# Antibody Fv design against a Cro/C1-type helix-turn-helix DNA-binding protein

Target, from Actinocrispum wychmicini: MLLLCHAVRMEMRDLQARIAENIKVLLAITGIRTQAALARGLGWEAAKITRLLQGKQEWTLSDIVTVGEAFRLDDPFLLTRPVTEVVGAIAPVATVNRQVTEADTRQ

Starting Fv (chains H: and L:, each numbered sequentially; target residues carry no prefix): VH: QVQLQQSGAELVKPGASVKLSCKASGYTFTSHAMYWVKQRPGQGLEWIGEIDPDAGATNFNEKFKSKATLTVDKSSSTAYMQLSSLTSEDSAVYYCTRGDYRGYWGQGTLVTVSA VL: DIQMTQSPASLSVSVGETVTITCRASENLGVYLAWYQQKQGKSPQLLVYAASFLADGVPSRFSGSGSGTQYSLKINSLQSEDFGSYYCQHFKDLTITFGGGTKLEIK

This is the structural model for those sequences.
Amino acid sequence: MLLLCHAVRMEMRDLQARIAENIKVLLAITGIRTQAALARGLGWEAAKITRLLQGKQEWTLSDIVTVGEAFRLDDPFLLTRPVTEVVGAIAPVATVNRQVTEADTRQ
Amino acid sequence: QVQLQQSGAELVKPGASVKLSCKASGYTFTSHAMYWVKQRPGQGLEWIGEIDPDAGATNFNEKFKSKATLTVDKSSSTAYMQLSSLTSEDSAVYYCTRGDYRGYWGQGTLVTVSA
Amino acid sequence: DIQMTQSPASLSVSVGETVTITCRASENLGVYLAWYQQKQGKSPQLLVYAASFLADGVPSRFSGSGSGTQYSLKINSLQSEDFGSYYCQHFKDLTITFGGGTKLEIK
């Protein structure tokens, strides 16, 4: 039991850090770049995004789903996977009829 | 389609300032950061800085912090870069870009600083 | 400050040859690396993002690889339209540095 408790605690910290790093990568490659811009798009307080990305607040399942949808991930739990899987899930978006894609990103 | 249309070439004297523009179309201007890049003749690319068009927040290459000022006009979907205290080292082509995985760049603005 | 060393600085090659351009960083970049092509008198164009993902419309004869501190751009079966300059770029920690460039010329 003691060994399992230590493993779960370490695994959770690694998972939380991976989610934060994957989101930083997505911000960088999609041109959103800033934590404040993501917060505005999600309707969140800027301080919430900052705490989550710094590891000072844990990502909830609801948070992961909400952010994953903003990046148009079909499976928002890809944010828990190696970064190459997350990047590979980003589909190119044509500029014609952009309103639907832009609205999905903003919701 | 996404376009970044930059202002025309500038011929300016040392010590003056110049303000370059980059008009965006085909996307929501405030949804993406805008980056500025310098290229001197026959030289490589240098990142100058970036601006968040919604908040106006900026982030600069340390080398350019005192040289460049970045602003936006949301109503015209236009980003601006002002270069101050011009010297011959500032003679270059200046590009604006979204810098994302879609890879949209302006056509560049030539600035020539000549006595 | 992350240092970027790109090699070779120039290369004379013939159509049909395979070219490899390398970029070395002073610290681990992970996936925070891109490759650009610039033809004479034109704006730079994105070739590779996140180290290994081809940008939209880029021919499959281009490929990016590498991790950690060493990255490569490979051009298989060079075409006449591939001559020009190539740049690596890091975008780690919200900072950006370009490599010194590689000029690819007709032999």

All structures and outcomes here come from computation, not measurement.

## Round 1: H:Y35V

H:Y35, in CDR-H1, hydrogen-bonds to R33 and lies against it. With valine there, the predicted hold on the target is neither tighter nor looser. The pose moves and H:V35 makes no lasting contact, so the tyrosine seems dispensable, perhaps because H:E50 also engages R33.

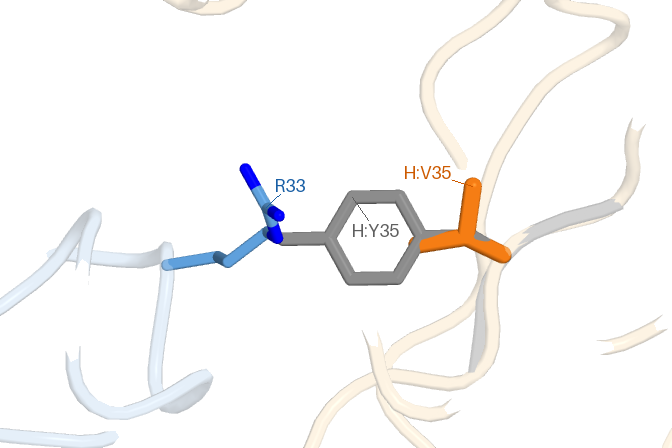
H:Y35V near R33, with the old binder overlaid on the new pose (old side chain gray, new orange, target blue). Only one of the repeated predictions is pictured each time, with dashes for its possible hydrogen bonds; the text follows the consensus of the predictions, so the two can differ.

## Round 2: H:/L: binder edits L:V31L and L:L94Q

L:V31, in CDR-L1, rests on V25 and V83, while the backbone of L:L94, in CDR-L3, hydrogen-bonds to R33. The model estimates that these edits greatly diminish binding. In a shifted pose, L:L31 keeps only V83 and L:Q94 loses R33. Leucine may fit poorly between the valines, though neither edit is tested alone.

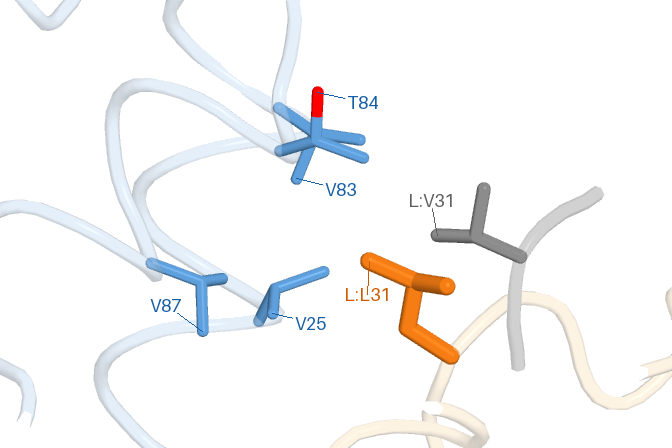
L:V31L with V25, V83, T84 and V87.

## Round 3: L:L94D

This edit puts an acid at the position whose backbone bonds to R33. With it in place, predicted binding is about the same as the incumbent's. L:D94 forms no salt bridge and the backbone bond disappears as the pose moves, suggesting that this bond matters little.

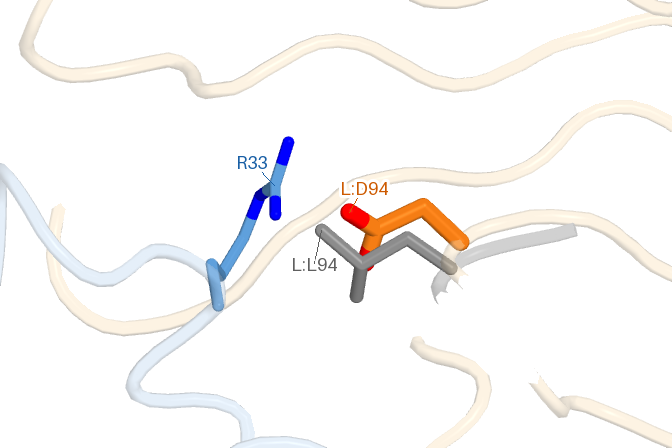
L:L94D beside R33.

## Round 4: H:D54P

H:D54, in CDR-H2, leans on R40 and forms a salt bridge with it. Proline leaves the modelled grip essentially unchanged. It still touches R40, and the neighboring H:D52 probably supplies enough negative charge.

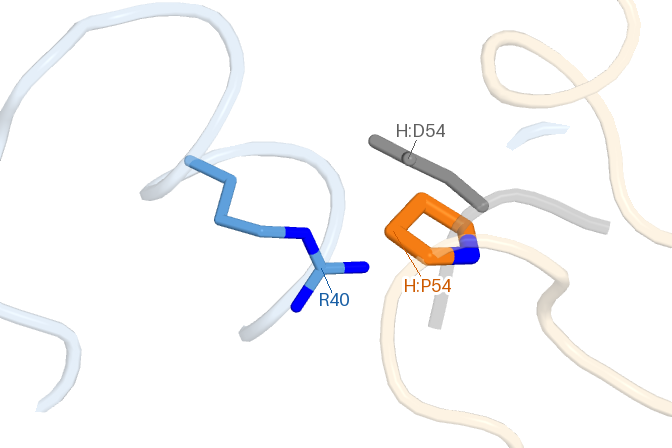
H:D54P beside R40.

## Round 5: H:T28V

H:T28, in CDR-H1, has no stable contact with the target. The model estimates that valine does not change binding. It too stays clear of the target, and the accompanying shift is apparently neutral: H:Y101 trades I90 for P92, and L:Y49 leaves V87.

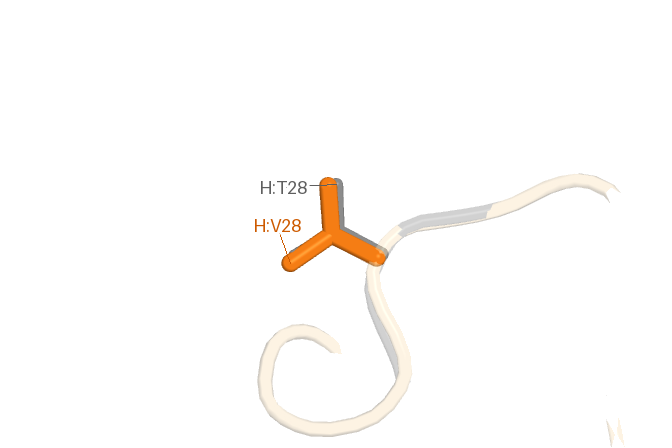
H:T28V, with the old binder overlaid on the new pose and no target residue near enough to draw.

## Round 6: L:V31P and L:F53T

L:V31 touches V25 and V83, and L:F53, in CDR-L2, covers T84, V87 and G88 on a target helix. With both replaced, predicted binding is far weaker than the incumbent's. No reliable pose emerges. Proline may distort CDR-L1, and threonine offers much less nonpolar surface than phenylalanine.

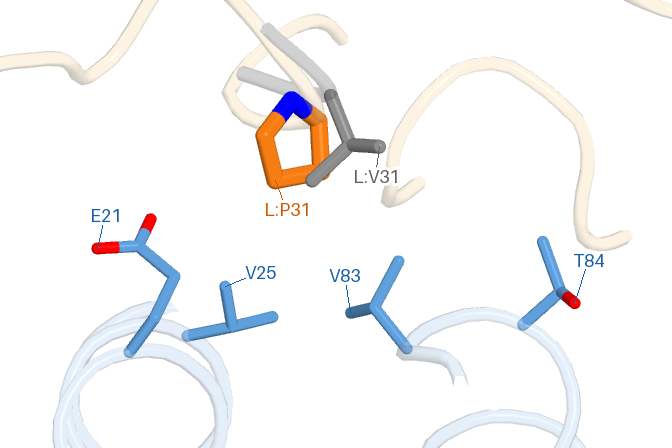
L:V31P with E21, V25, V83 and T84.

## Round 7: H:H32T

H:H32, in CDR-H1, hydrogen-bonds to the backbone of T30. Threonine tightens the predicted hold, and this design becomes the incumbent. H:T32 settles against G31, and H:G99 gains a backbone-to-backbone hydrogen bond with that glycine, although H:Y101 leaves T30 and L:Y49 leaves V87. The smaller side chain plausibly lets the heavy chain close in on the target loop.

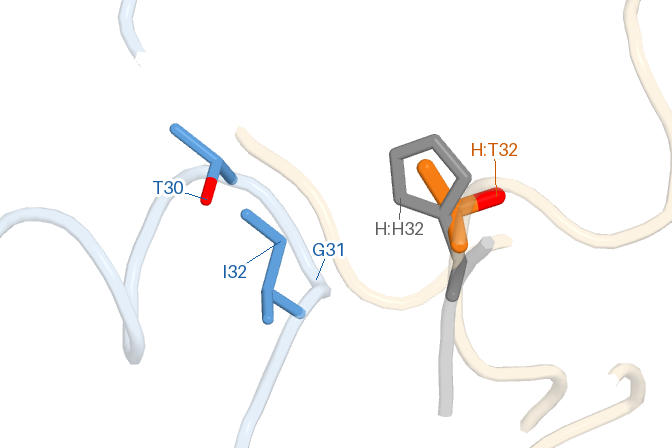
H:H32T with T30, G31 and I32.

## Round 8: H:D52E and L:A50V

H:D52 forms a salt bridge with R40, and L:A50, in CDR-L2, sits on V87. The model estimates that enlarging both diminishes binding. H:E52 keeps the bridge, and L:V50 and L:Y49 each touch I29 and V87, but L:V31 slips off V25. The extra bulk may displace the light chain, though the edits' effects cannot be separated.

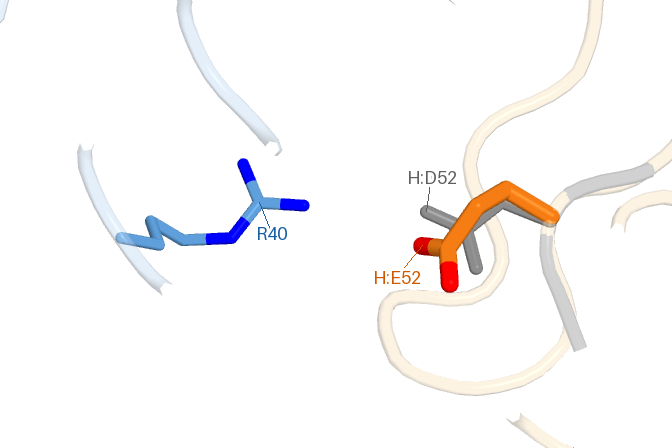
H:D52E near R40, with the old binder overlaid on the new pose.

## Round 9: L:F53I

The L:F53 ring spans T84, V87 and G88. With isoleucine instead, predicted binding roughly matches the incumbent's. L:I53 only grazes V87, and the shifted pose loses hydrogen bonds from H:Y101 and L:Y32. New contacts may compensate: H:T32 with the T30 backbone, H:E50 with R33, and H:R102 with P92.

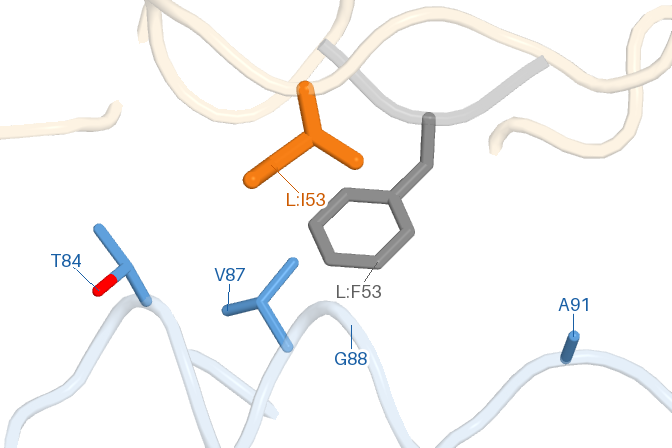
L:F53I with T84, V87, G88 and A91.

## Round 10: H:S31N and L:L94V

H:S31, in CDR-H1, brushes G31 and I32, while L:L94 now lies against R33. Editing both loosens the predicted hold. H:N31 makes the same faint contacts, L:V94 falls short of R33, and the backbone bond between H:G99 and G31 disappears. Losing that bond may be the cost, but either edit could be responsible.

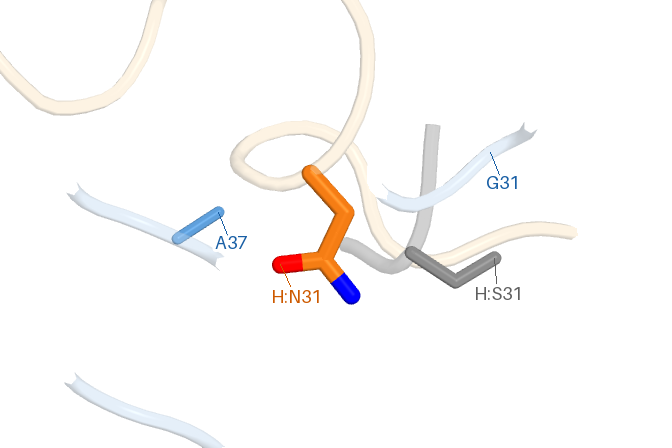
H:S31N with G31 and A37.

## Round 11: H:A55Y and L:F53W

H:A55, in CDR-H2, only just reaches R40, and L:F53 covers T84, V87 and G88. The model estimates that the larger side chains diminish binding. H:Y55 now leans on R40 and L:W53 covers the same patch as before, so the contacts do not explain the decline.

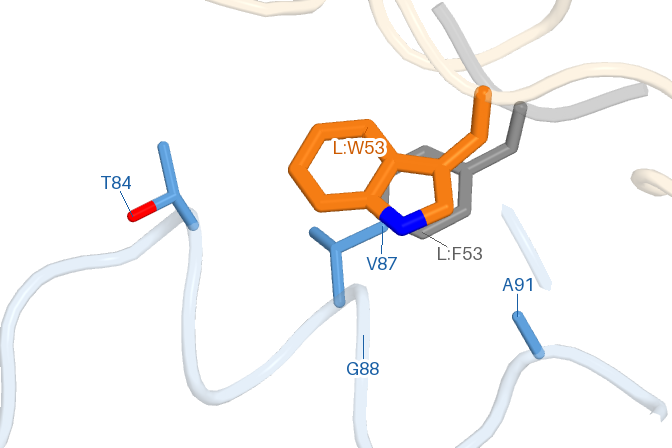
L:F53W with T84, V87, G88 and A91.

## Round 12: L:F53T

Threonine again replaces the ring over T84, V87 and G88, this time alone. With it in place, predicted binding is far weaker than the incumbent's. The pose shifts and L:T53 merely skims V87. Isoleucine makes equally little contact yet is tolerated, so threonine's polarity, or the absence of compensating contacts, may be the difference.

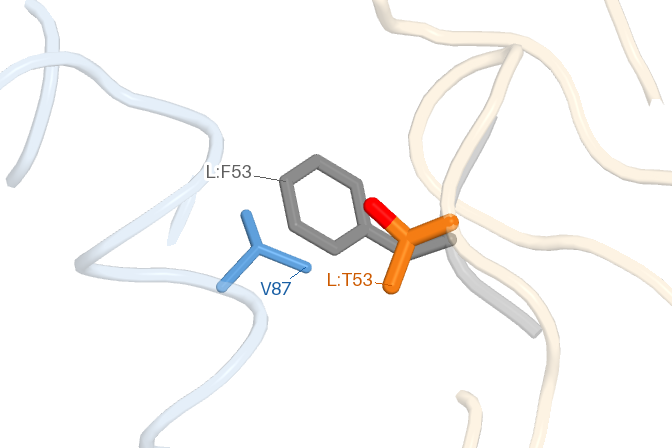
L:F53T near V87, with the old binder overlaid on the new pose.

## Round 13: L:A50R and L:D56Y

Within CDR-L2, L:A50 rests on V87 and L:D56 has no lasting target contact. The predicted hold becomes much looser with these edits. The model finds no dependable pose. A long, charged arginine on a nonpolar patch is the likelier cause, although it is not isolated.

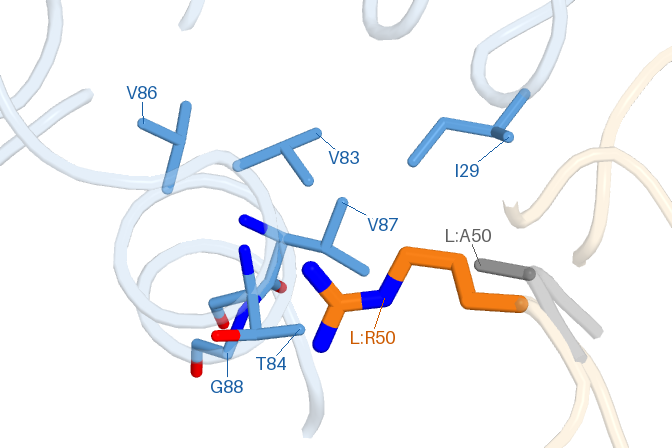
L:A50R overlaid on the earlier design's pose, with I29, V83, T84, V86, V87 and G88.

## Round 14: H:T32Y

H:T32 sits against G31. The model estimates that tyrosine here diminishes binding. H:Y32 touches T30, G31 and T101 only lightly, and H:G99 loses its backbone bond to G31 despite packing gains elsewhere. Both histidine and tyrosine lack that bond, suggesting that a ring here holds CDR-H3 away from the loop.

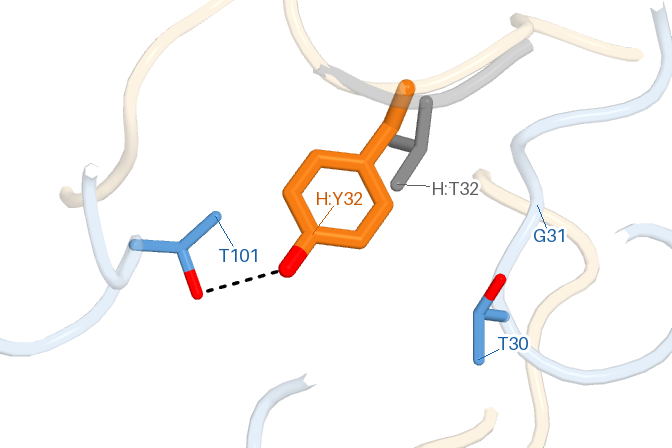
H:T32Y with T30, G31 and T101, the old binder overlaid on the new pose.

## Round 15: H:G99N and H:Y101F

In CDR-H3, H:G99 bonds to the G31 backbone, while H:Y101 touches I29, I90 and A91 and hydrogen-bonds to the backbones of I29 and I90. With both edits, predicted binding is stronger, and this design becomes the incumbent. H:N99 keeps the G31 bond and lies against R33, which H:Y35 releases. H:F101 retains only its packing on I29, and H:R102 reaches P92. Asparagine may brace the loop while phenylalanine lets CDR-H3 resettle, but neither can be credited alone.

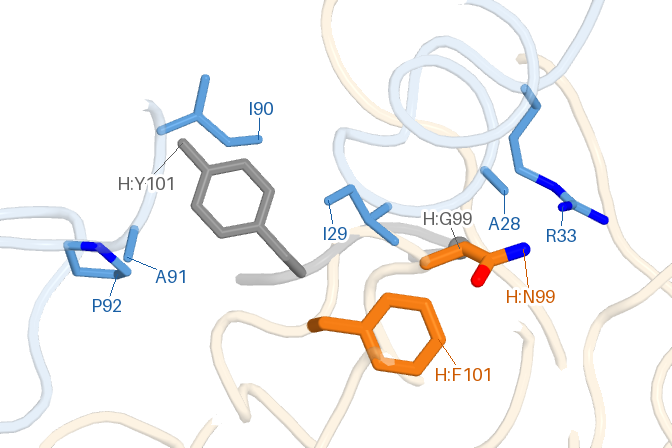
H:Y101F and H:G99N with A28, I29, R33, I90, A91 and P92.

## Round 16: L:Y32S and L:F53L

L:Y32, in CDR-L1, hydrogen-bonds to E21 and covers V25 and A28, while L:F53 spans T84, V87 and G88. Replacing both greatly loosens the predicted hold. L:S32 loses contact and L:L53 keeps only V87. Since isoleucine is tolerated at L:53 in an earlier design, losing the tyrosine may be the larger cost.

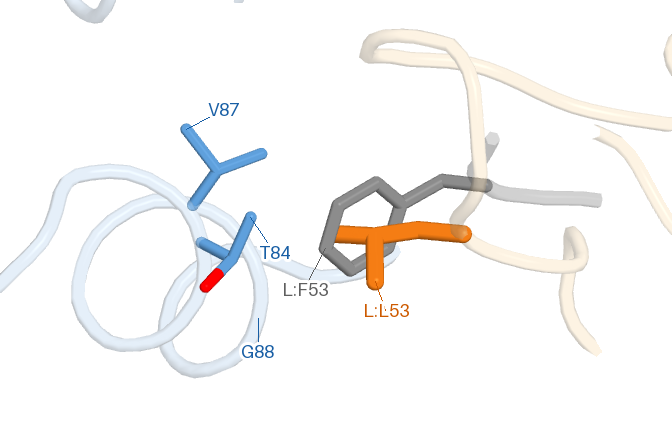
L:F53L with T84, V87 and G88.

## Round 17: H:Y104K and L:D56K

H:Y104, in CDR-H3, grazes the target's D104, and L:D56 has no stable contact. The model estimates that the lysines diminish binding. Neither engages the target. As the pose moves, H:N99 loses G31 and R33 and H:F101 loses I29, though H:T32 and H:Y35 regain contacts. The effect looks indirect, perhaps through an unsettled CDR-H3.

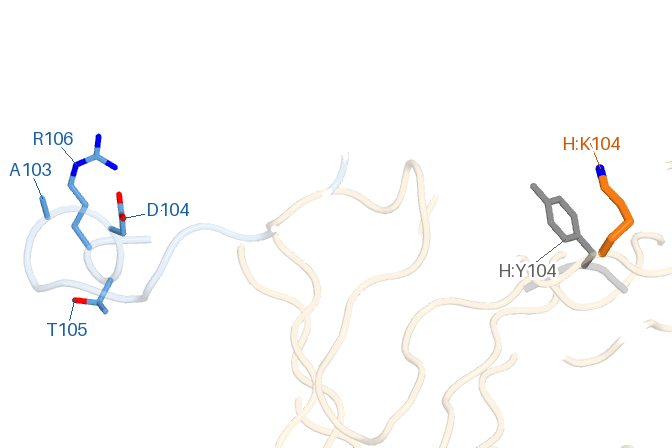
H:Y104K with A103, D104, T105 and R106.

## Final design

The best design overall, from round 15, carries H:H32T, H:G99N and H:Y101F. It has a confidently modelled interface and is predicted to bind far better than the start.

Final Fv: VH: QVQLQQSGAELVKPGASVKLSCKASGYTFTSTAMYWVKQRPGQGLEWIGEIDPDAGATNFNEKFKSKATLTVDKSSSTAYMQLSSLTSEDSAVYYCTRNDFRGYWGQGTLVTVSA VL: DIQMTQSPASLSVSVGETVTITCRASENLGVYLAWYQQKQGKSPQLLVYAASFLADGVPSRFSGSGSGTQYSLKINSLQSEDFGSYYCQHFKDLTITFGGGTKLEIK

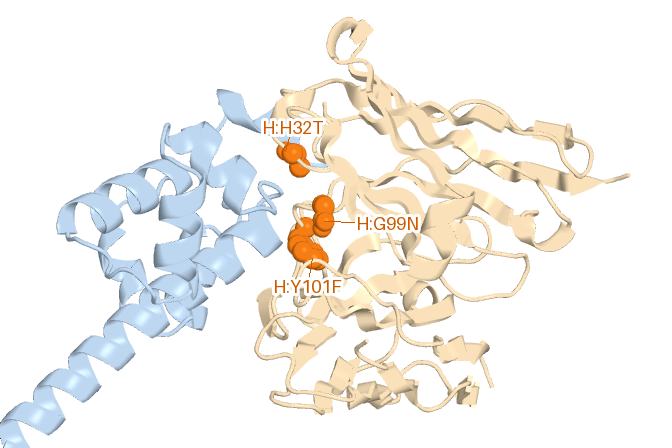
The final complex, target pale blue and binder pale orange, with side chains that differ from the start as orange spheres.

## What this target wants

The predictions favor a heavy chain that fits closely against the G31 loop, with backbone hydrogen bonds from H:A33 and H:N99. A small threonine at H:32 does better than either ring tried, and the H:N99 and H:F101 pair, resting on R33 and I29, improves on it further. Complementary charges surround this core: H:E50 meets R33, H:D52 and H:D54 meet R40, and H:R98 and H:R102 meet D104. The H:D54 charge and the H:Y35 ring each appear expendable.

On the light chain, the predictions favor mostly nonpolar cover for the target helices: L:V31 on V25 and V83, L:Y32 on V25 and A28 with its hydroxyl toward E21, L:F91 on A28 and I29, a small L:A50 on V87, and phenylalanine or isoleucine at L:53.

The clearest things to avoid are threonine at L:53 and tyrosine at H:32. Replacing L:V31 or L:Y32, enlarging L:A50, and introducing lysines at H:104 and L:56 also accompany weaker predicted binding, though only in paired edits.